Substitutions in a nanobody against a bacterial tetrapyrrole methylase domain-containing protein

The surface that the nanobody covered on its target, a bacterial tetrapyrrole methylase domain-containing protein, had two parts: an alanine-rich helix and a patch of loops bearing aromatic side chains. Every structure and binding outcome described here was computed, not measured.

Target sequence: MTKMSSLTVVGSGIRFMSHLTIEAKAVIEAADKILYLVNDPAMRAWLLARHPEAESLEKAYYDYPKRASAYQAMTRTILQALECGRHICVVLEGHPGVFARPALEAVIQARLAGHTAVMLPGISADAYLFSELQIDPGSAGCQSYEATDFLIHRRAFDGCSHLLLWQVSMIGILTRHDAHDHRRGTQLLVERLGEVYPDSHAVTLFEGSQYPHIASRIEKCPLKNLANAGISGMTTLYIPPARKPPTDMRMLQQLGIMEVHAKTDV

Starting nanobody: QVQLVETGGGLVQPGGSLRLSCTASGFTVSKDFMTWYRQAPGKQRELVAVIVPGSNVTNYTDSVRGRFTISRDNTKNMVYLQMNSLKPEDTAVYYCNVLISDSWGQGTQVTVSS

This is the structural model for those sequences.
Amino acid sequence: MTKMSSLTVVGSGIRFMSHLTIEAKAVIEAADKILYLVNDPAMRAWLLARHPEAESLEKAYYDYPKRASAYQAMTRTILQALECGRHICVVLEGHPGVFARPALEAVIQARLAGHTAVMLPGISADAYLFSELQIDPGSAGCQSYEATDFLIHRRAFDGCSHLLLWQVSMIGILTRHDAHDHRRGTQLLVERLGEVYPDSHAVTLFEGSQYPHIASRIEKCPLKNLANAGISGMTTLYIPPARKPPTDMRMLQQLGIMEVHAKTDV
Amino acid sequence: QVQLVETGGGLVQPGGSLRLSCTASGFTVSKDFMTWYRQAPGKQRELVAVIVPGSNVTNYTDSVRGRFTISRDNTKNMVYLQMNSLKPEDTAVYYCNVLISDSWGQGTQVTVSS
Repeated sequence: MTKMSSLTVVGSGIRFMSHLTIEAKAVIEAADKILYLVNDPAMRAWLLARHPEAESLEKAYYDYPKRASAYQAMTRTILQALECGRHICVVLEGHPGVFARPALEAVIQARLAGHTAVMLPGISADAYLFSELQIDPGSAGCQSYEATDFLIHRRAFDGCSHLLLWQVSMIGILTRHDAHDHRRGTQLLVERLGEVYPDSHAVTLFEGSQYPHIASRIEKCPLKNLANAGISGMTTLYIPPARKPPTDMRMLQQLGIMEVHAKTDV
Repeated sequence: QVQLVETGGGLVQPGGSLRLSCTASGFTVSKDFMTWYRQAPGKQRELVAVIVPGSNVTNYTDSVRGRFTISRDNTKNMVYLQMNSLKPEDTAVYYCNVLISDSWGQGTQVTVSS
């Protein structure tokens, strides 16, 4: 019987153990080799206790200052592990496919090489944020962008939907090692958002707690004050709708929604 | 119920050492993740060190790695934090906890004077 190599990519979520799915835990426990990129010391301790030879992917950041080059190195490391005819499990924080190019590319390349490869879902910062802030992202629609991409491509957005901005501490940063004052990038973000939202519009700085008995950070501030707010690598920025969307009465009738309202607005 | 009592804090000069102790009752320290946290004024509590149930595997936040050591004594049902090469940035109230439980002790103050 020929032993087949396989790759399973899992997420550890944000809250230690609570956000680890039963399926992800079983995959971790059954793996021949663990590769991981997690900063949580408790998750690292748990992984190393079960797999003393588990290897961190963090070394790529020290070997390759540019973020894109580090990601390519991580993908190569994952693919090299598959050459040994093993079941390889990659563990990333949150959901492994959300703003996590190396894992997605590794799955694609492993499949092209004839290996079994899958990615399992995990709990990302948005799922945690929706729960903690009691937001239904479907109620007004939800737009989600990485903050640098949002700015450099001038992503279209509206003031009627929920808006999430990720990695707001890293605006314009192409390397992982440089100290960075996030205020300049945050000022540019405030200017861009100010085209749609008033200066007094309340935004929320969200940092999901990694431990069950420590509260998440939920801090509201006016948009104008965002550049001076405490922003960390854990911060997800939430911007609520400022307006209700207009109703297209013609579309209502075309869809056969039978109520036709005579008034237009108050 | 679950009780955690931290002792061993104090005032120490930079470069000095302290050993913190955590007396546990109402649970068994070998069966749960045992942790040390710290909280500086105006900051959230942060995890400092962890030891895994059923093993001697430990891990640490980057700012203390190589300087602090978590350990436990299963016969005394106690957890320790050996703190070496102390810096002013280590000034905080230190808490031990069971990672899965909501129980907190009073903590023990560590002050590293510059």

Residues are numbered sequentially along each chain, not by an antibody scheme. At the outset, the nanobody's second complementarity-determining region (CDR2) lay along the helix, with V50, V52, V57 and N59 covering target P41, A42, A45 and A49. In CDR1, F33 rested against target F16 and W46, while L99 of CDR3 met target F16, Y211 and H213. Framework residues Y37, L47 and W104 also touched the target's loops. Each trial altered the incumbent, meaning the best design so far, and was judged against it.

Trial 1. Computationally, the binder carrying V52T bound more favorably than the starting design. This CDR2 residue sat against target A45 and A49 before and after, while new contacts formed between binder V50 and target P41 and between binder N59 and target R44. Threonine keeps valine's branched shape but trades a methyl for a hydroxyl, which may have let the loop settle differently on the helix. V52T was carried forward.

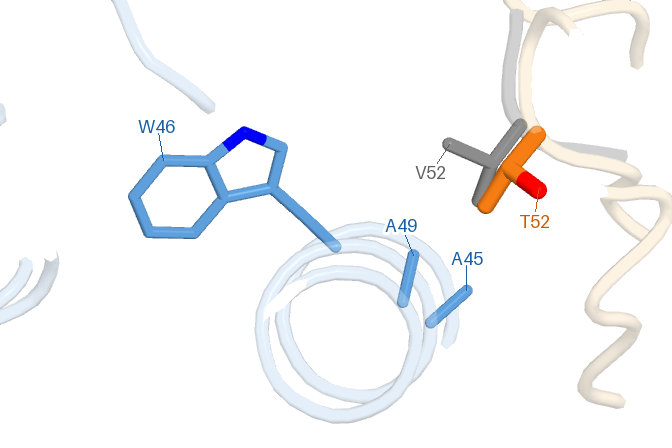
V52T beside target A45, W46 and A49, with the old side chain in gray, the new one in orange and target residues in blue. Throughout, dashed lines are the polar contacts of just the one model drawn; the text counts only contacts that most of the models share.

Trial 2. What F33W and V50I did together was reduce predicted binding. Residue 33 in CDR1 still touched target F16 and W46, and residue 50 in CDR2 still touched target P41 and A42. Binder R65 even gained a salt bridge to target E58. Both side chains grew without finding new partners, so the extra bulk may have fitted poorly, though neither substitution could be blamed alone. The pair was discarded.

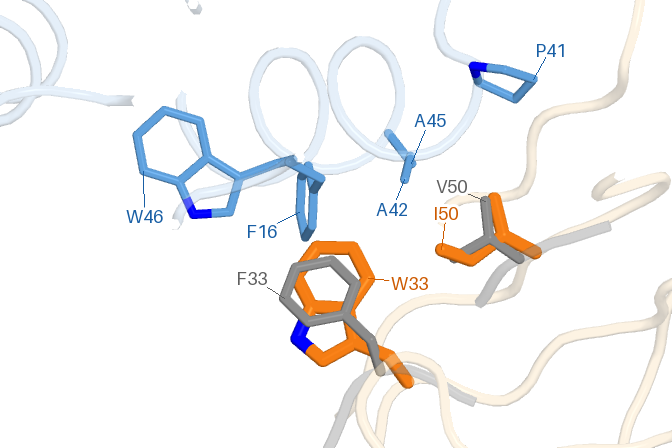
F33W and V50I with target F16, P41, A42, A45 and W46.

Trial 3. Once given N59Y and L99T, the binder was expected to hold the target far less strongly. In the incumbent, N59 of CDR2 lay against target P41, R44 and A45 and hydrogen-bonded to R44, while L99 of CDR3 contacted target F16 and Y211. The variant could not be placed reliably, so its contacts were unknown. A bulky ring at the helix or a shorter, more polar group at the aromatic patch could each have done harm. Neither was kept.

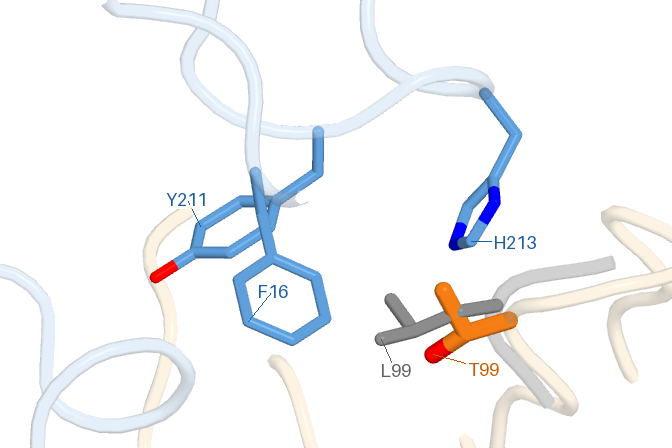
L99T near target F16, Y211 and H213, with the variant laid onto the earlier design's pose.

Trial 4. For the variant with D32Y and N56G, predicted affinity was higher than the incumbent's. Neither position 32 in CDR1 nor position 56 in CDR2 touched the target consistently, before or after, so contacts did not explain the gain. Each neighbors a contacting binder residue, F33 or V57, and an indirect effect on loop shape was possible. Both were carried forward, their separate contributions unknown.

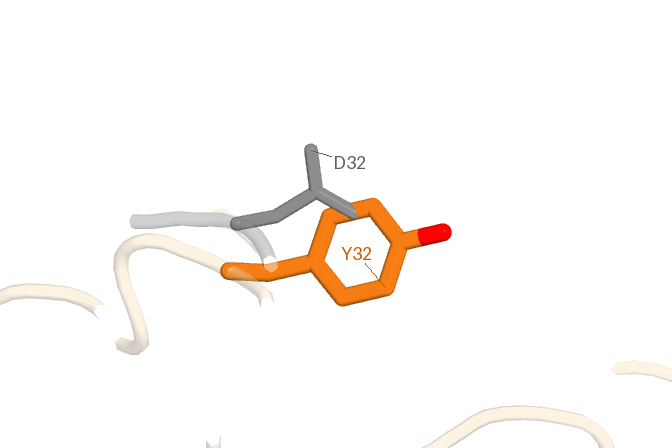
D32Y, with no target residue close enough to be drawn.

Trial 5. In the computation, the binder carrying D102N bound comparably to the incumbent. This CDR3 residue leaned on target H213 in both forms. Asparagine is nearly the same size as aspartate but neutral, which suggested that the contact depended little on a negative charge. The incumbent kept D102.

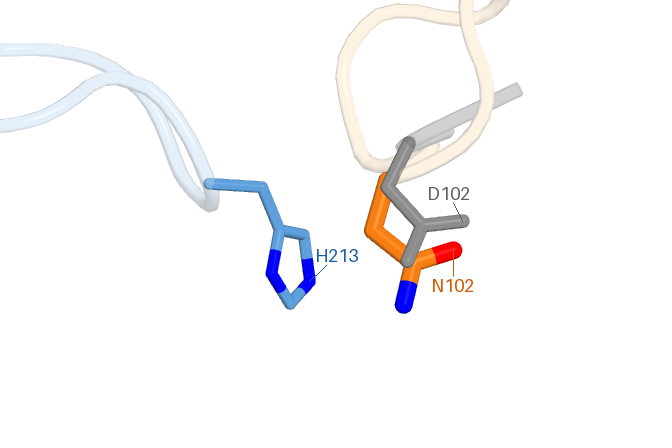
D102N beside target H213.

Trial 6. The joint effect of T52V and S101T was to cut predicted binding sharply. Residue 52 in CDR2 stayed against target A45 and A49, and residue 101 in CDR3 only grazed target H213 either way, so the contacts offered no explanation. T52V undid the favorable substitution of trial 1 and plausibly accounted for some of the loss, but the share due to S101T was not isolated. Both were dropped.

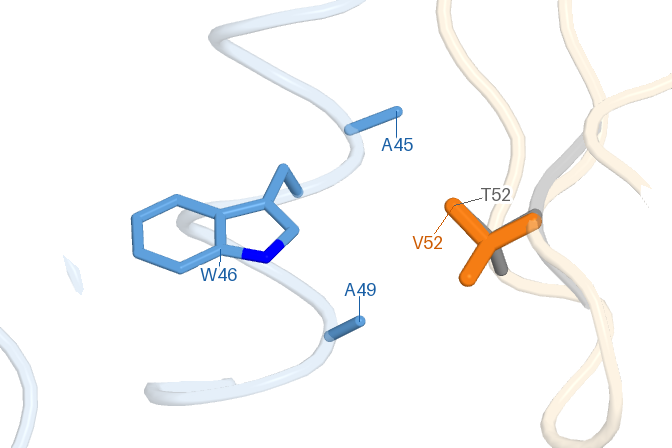
T52V with target A45, W46 and A49.

Trial 7. With V57D in place, the binder was predicted to grip the target far less strongly. Binder V57, in CDR2, had covered target A45, L48 and A49, whereas aspartate merely brushed A49. A new contact between binder L99 and target A42 did not compensate. These helix side chains are nonpolar and offer a carboxylate nothing in exchange for the water it would shed, so lost hydrophobic packing was a likely cause. Valine stayed.

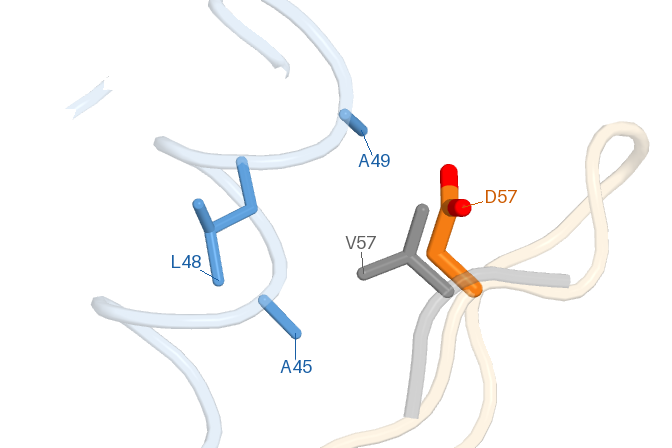
V57D with target A45, L48 and A49.

Trial 8. The L99V variant had a far lower modelled affinity than the incumbent. Leucine in CDR3 had reached target F16 and Y211; valine instead met target P212 and made a backbone hydrogen bond to H213. Binder Y37 picked up target Y211, but binder N59 and the backbone of Y60 both lost hydrogen bonds to target R44. Removing one carbon apparently shifted the binder enough to disturb its hold on the helix as well. Leucine was retained.

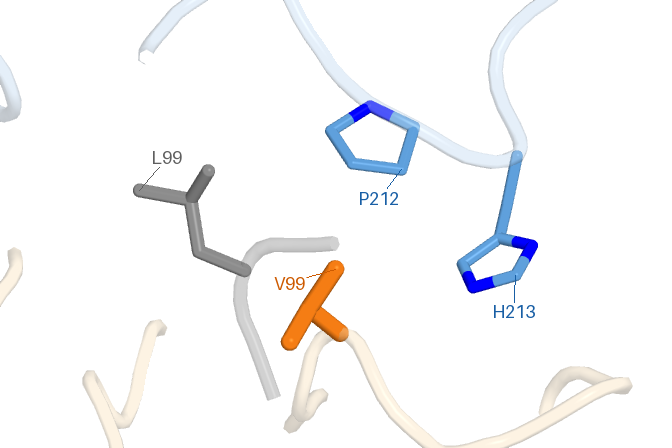
L99V near target P212 and H213, with the old binder laid onto the new pose.

Trial 9. Computationally, the binder carrying I100D compared favorably with the incumbent. This CDR3 position kept its backbone hydrogen bond to target H213 and added a contact with target P212. A backbone bond can survive a change of side chain, and isoleucine had shown no packing against the target to lose. The added contact, perhaps along with a side chain better suited to water, may explain the gain. I100D joined the incumbent.

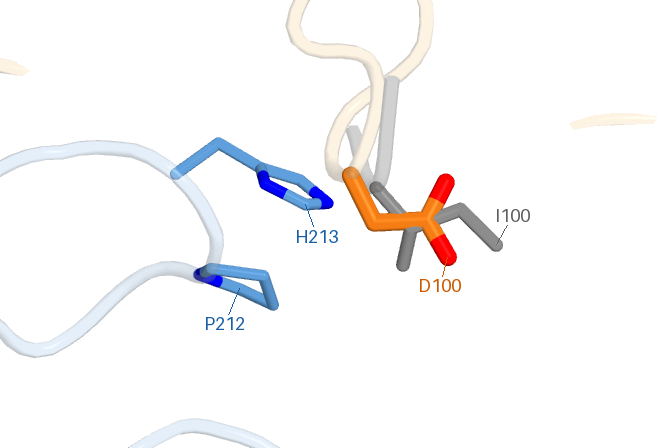
I100D with target P212 and H213.

Trial 10. What V57S did, basically, was weaken predicted binding greatly. The CDR2 valine's contacts with target A45, L48 and A49 dwindled to a glancing touch on A49, and binder L99 again gained target A42. Because neutral serine behaved like aspartate, charge alone could not account for both results. The shared problem seemed to be the removal of nonpolar surface facing the helix. The substitution was rejected.

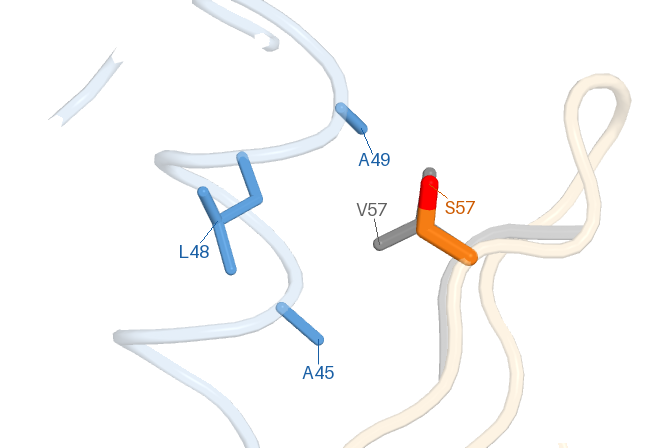
V57S with target A45, L48 and A49.

Trial 11. When S55L and N59H were introduced into CDR2, the binder was expected to bind far more weakly. Binder S55 had only skimmed target A49, whereas N59 had nestled among target P41, R44 and A45 with its hydrogen bond to R44. No dependable arrangement of the new complex emerged. Position 59 was the stronger suspect, since a histidine ring might not fit where the small amide had, but the pairing left this unproven. The incumbent stood.

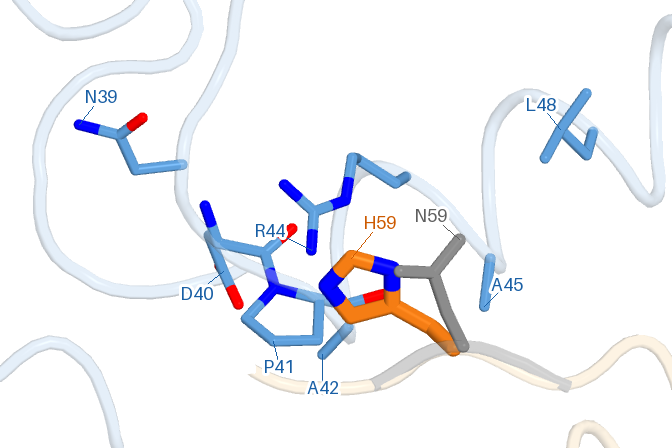
N59H among target residues including P41, R44 and A45, with the variant laid onto the earlier design's pose.

Trial 12. For V57F, computed affinity fell far below the incumbent's. Phenylalanine at this CDR2 site kept target L48 and A49 and reached target P52, but gave up A45. Being hydrophobic was evidently not enough. Aspartate, serine and phenylalanine had all lost the A45 contact, suggesting that the site suited a compact nonpolar group able to sit close to the helix. V57 remained.

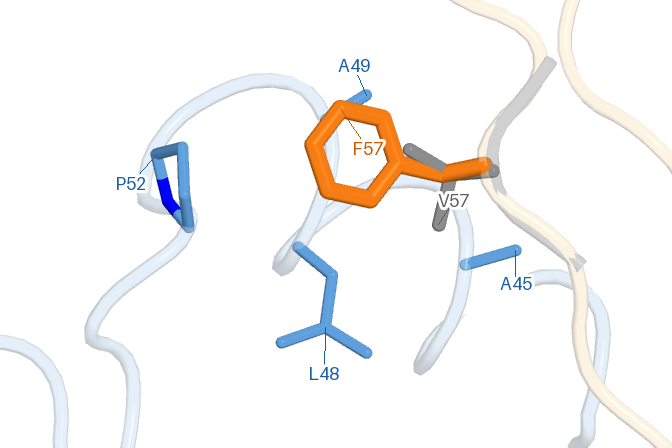
V57F with target A45, L48, A49 and P52.

Trial 13. As modelled, the binder carrying F33T and T52N bound far less favorably than the incumbent. Beforehand, F33 in CDR1 had contacted target F16 and W46, and T52 in CDR2 had contacted target A45; afterwards, the binder's position was too uncertain to interpret. Taking a ring away from two aromatic partners was a plausible cause, although asparagine may also have fitted the helix less well than threonine. Neither substitution was adopted.

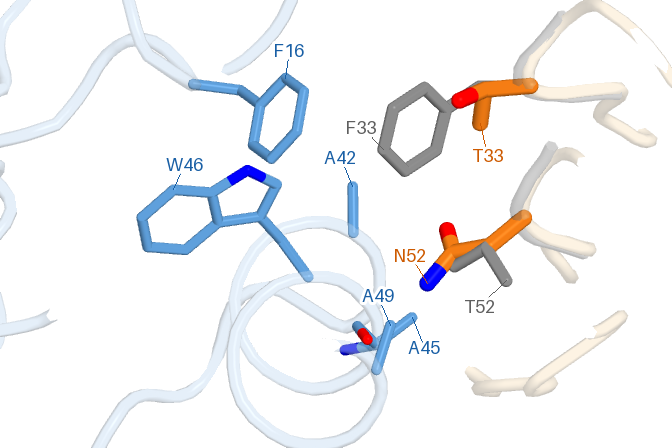
T52N and F33T near target F16, A42, A45, W46 and A49, with the variant laid onto the earlier design's pose.

Trial 14. The net effect of T52V and S101R was to lower predicted binding. Valine in CDR2 touched target A49 as well as A45, where threonine had touched only A45, and residue 101 in CDR3 remained at the fringe of target H213. The contacts did not explain the decline. It agreed with the preference for threonine seen in trial 1, though arginine's own effect was unresolved. The incumbent was unchanged.

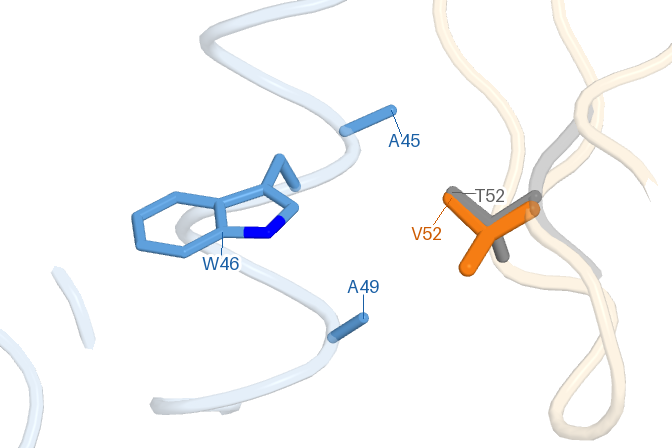
T52V beside target A45, W46 and A49.

Trial 15. Given N59I alone, the binder was predicted to hold the target far less strongly. Asparagine in CDR2 had fitted against target P41, R44 and A45 and hydrogen-bonded to R44, while the variant yielded no trustworthy placement. Isoleucine is branched and its side chain cannot hydrogen-bond. This trial isolated position 59 and, in line with the tyrosine and histidine variants, suggested that both the size and the polarity of the amide mattered. N59 was kept.

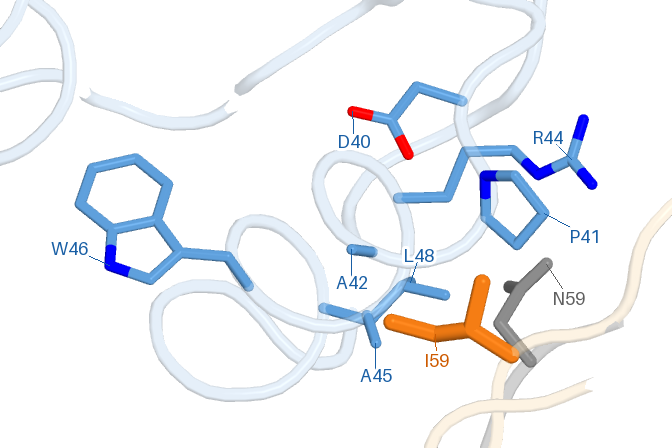
N59I among target residues including P41, R44 and A45, with the variant laid onto the earlier design's pose.

The best design overall was the one produced in trial 9, carrying D32Y, V52T, N56G and I100D. Its predicted binding was far better than the starting nanobody's, and its interface was modelled with confidence.

Final sequence: QVQLVETGGGLVQPGGSLRLSCTASGFTVSKYFMTWYRQAPGKQRELVAVITPGSGVTNYTDSVRGRFTISRDNTKNMVYLQMNSLKPEDTAVYYCNVLDSDSWGQGTQVTVSS

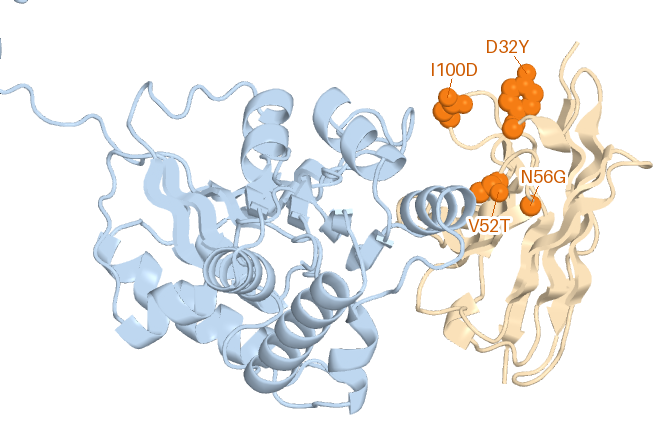
The whole final complex, with the target in pale blue, the binder in pale orange and side chains that differ from the start as orange spheres.

Along the target's helix, the predictions favored compact side chains in CDR2: threonine at 52 against target A45, nonpolar valine at 57 across target A45, L48 and A49, and asparagine at 59 hydrogen-bonding to target R44. At the aromatic patch they favored leucine's reach at 99, against target F16 and Y211, and probably phenylalanine at 33, against target F16 and W46, although that position was only changed in pairs. Aspartate was preferred to isoleucine at 100, beside target P212 and H213, and binder Y32 and G56 were favored as a pair.

The framework added support that no trial probed. Binder Y60 and D62 engaged target R44, binder R65 paired with target E58 despite lying near the like-charged R44, and binder Y37, Q44 and L47 met target I214, A215 and Y211, respectively. The predictions argued against polar or bulky residues at binder position 57, replacing N59, shortening L99, returning to valine at 52, and enlarging 33 and 50 together. On this surface they favored a close match of size and polarity over added bulk or hydrophobicity.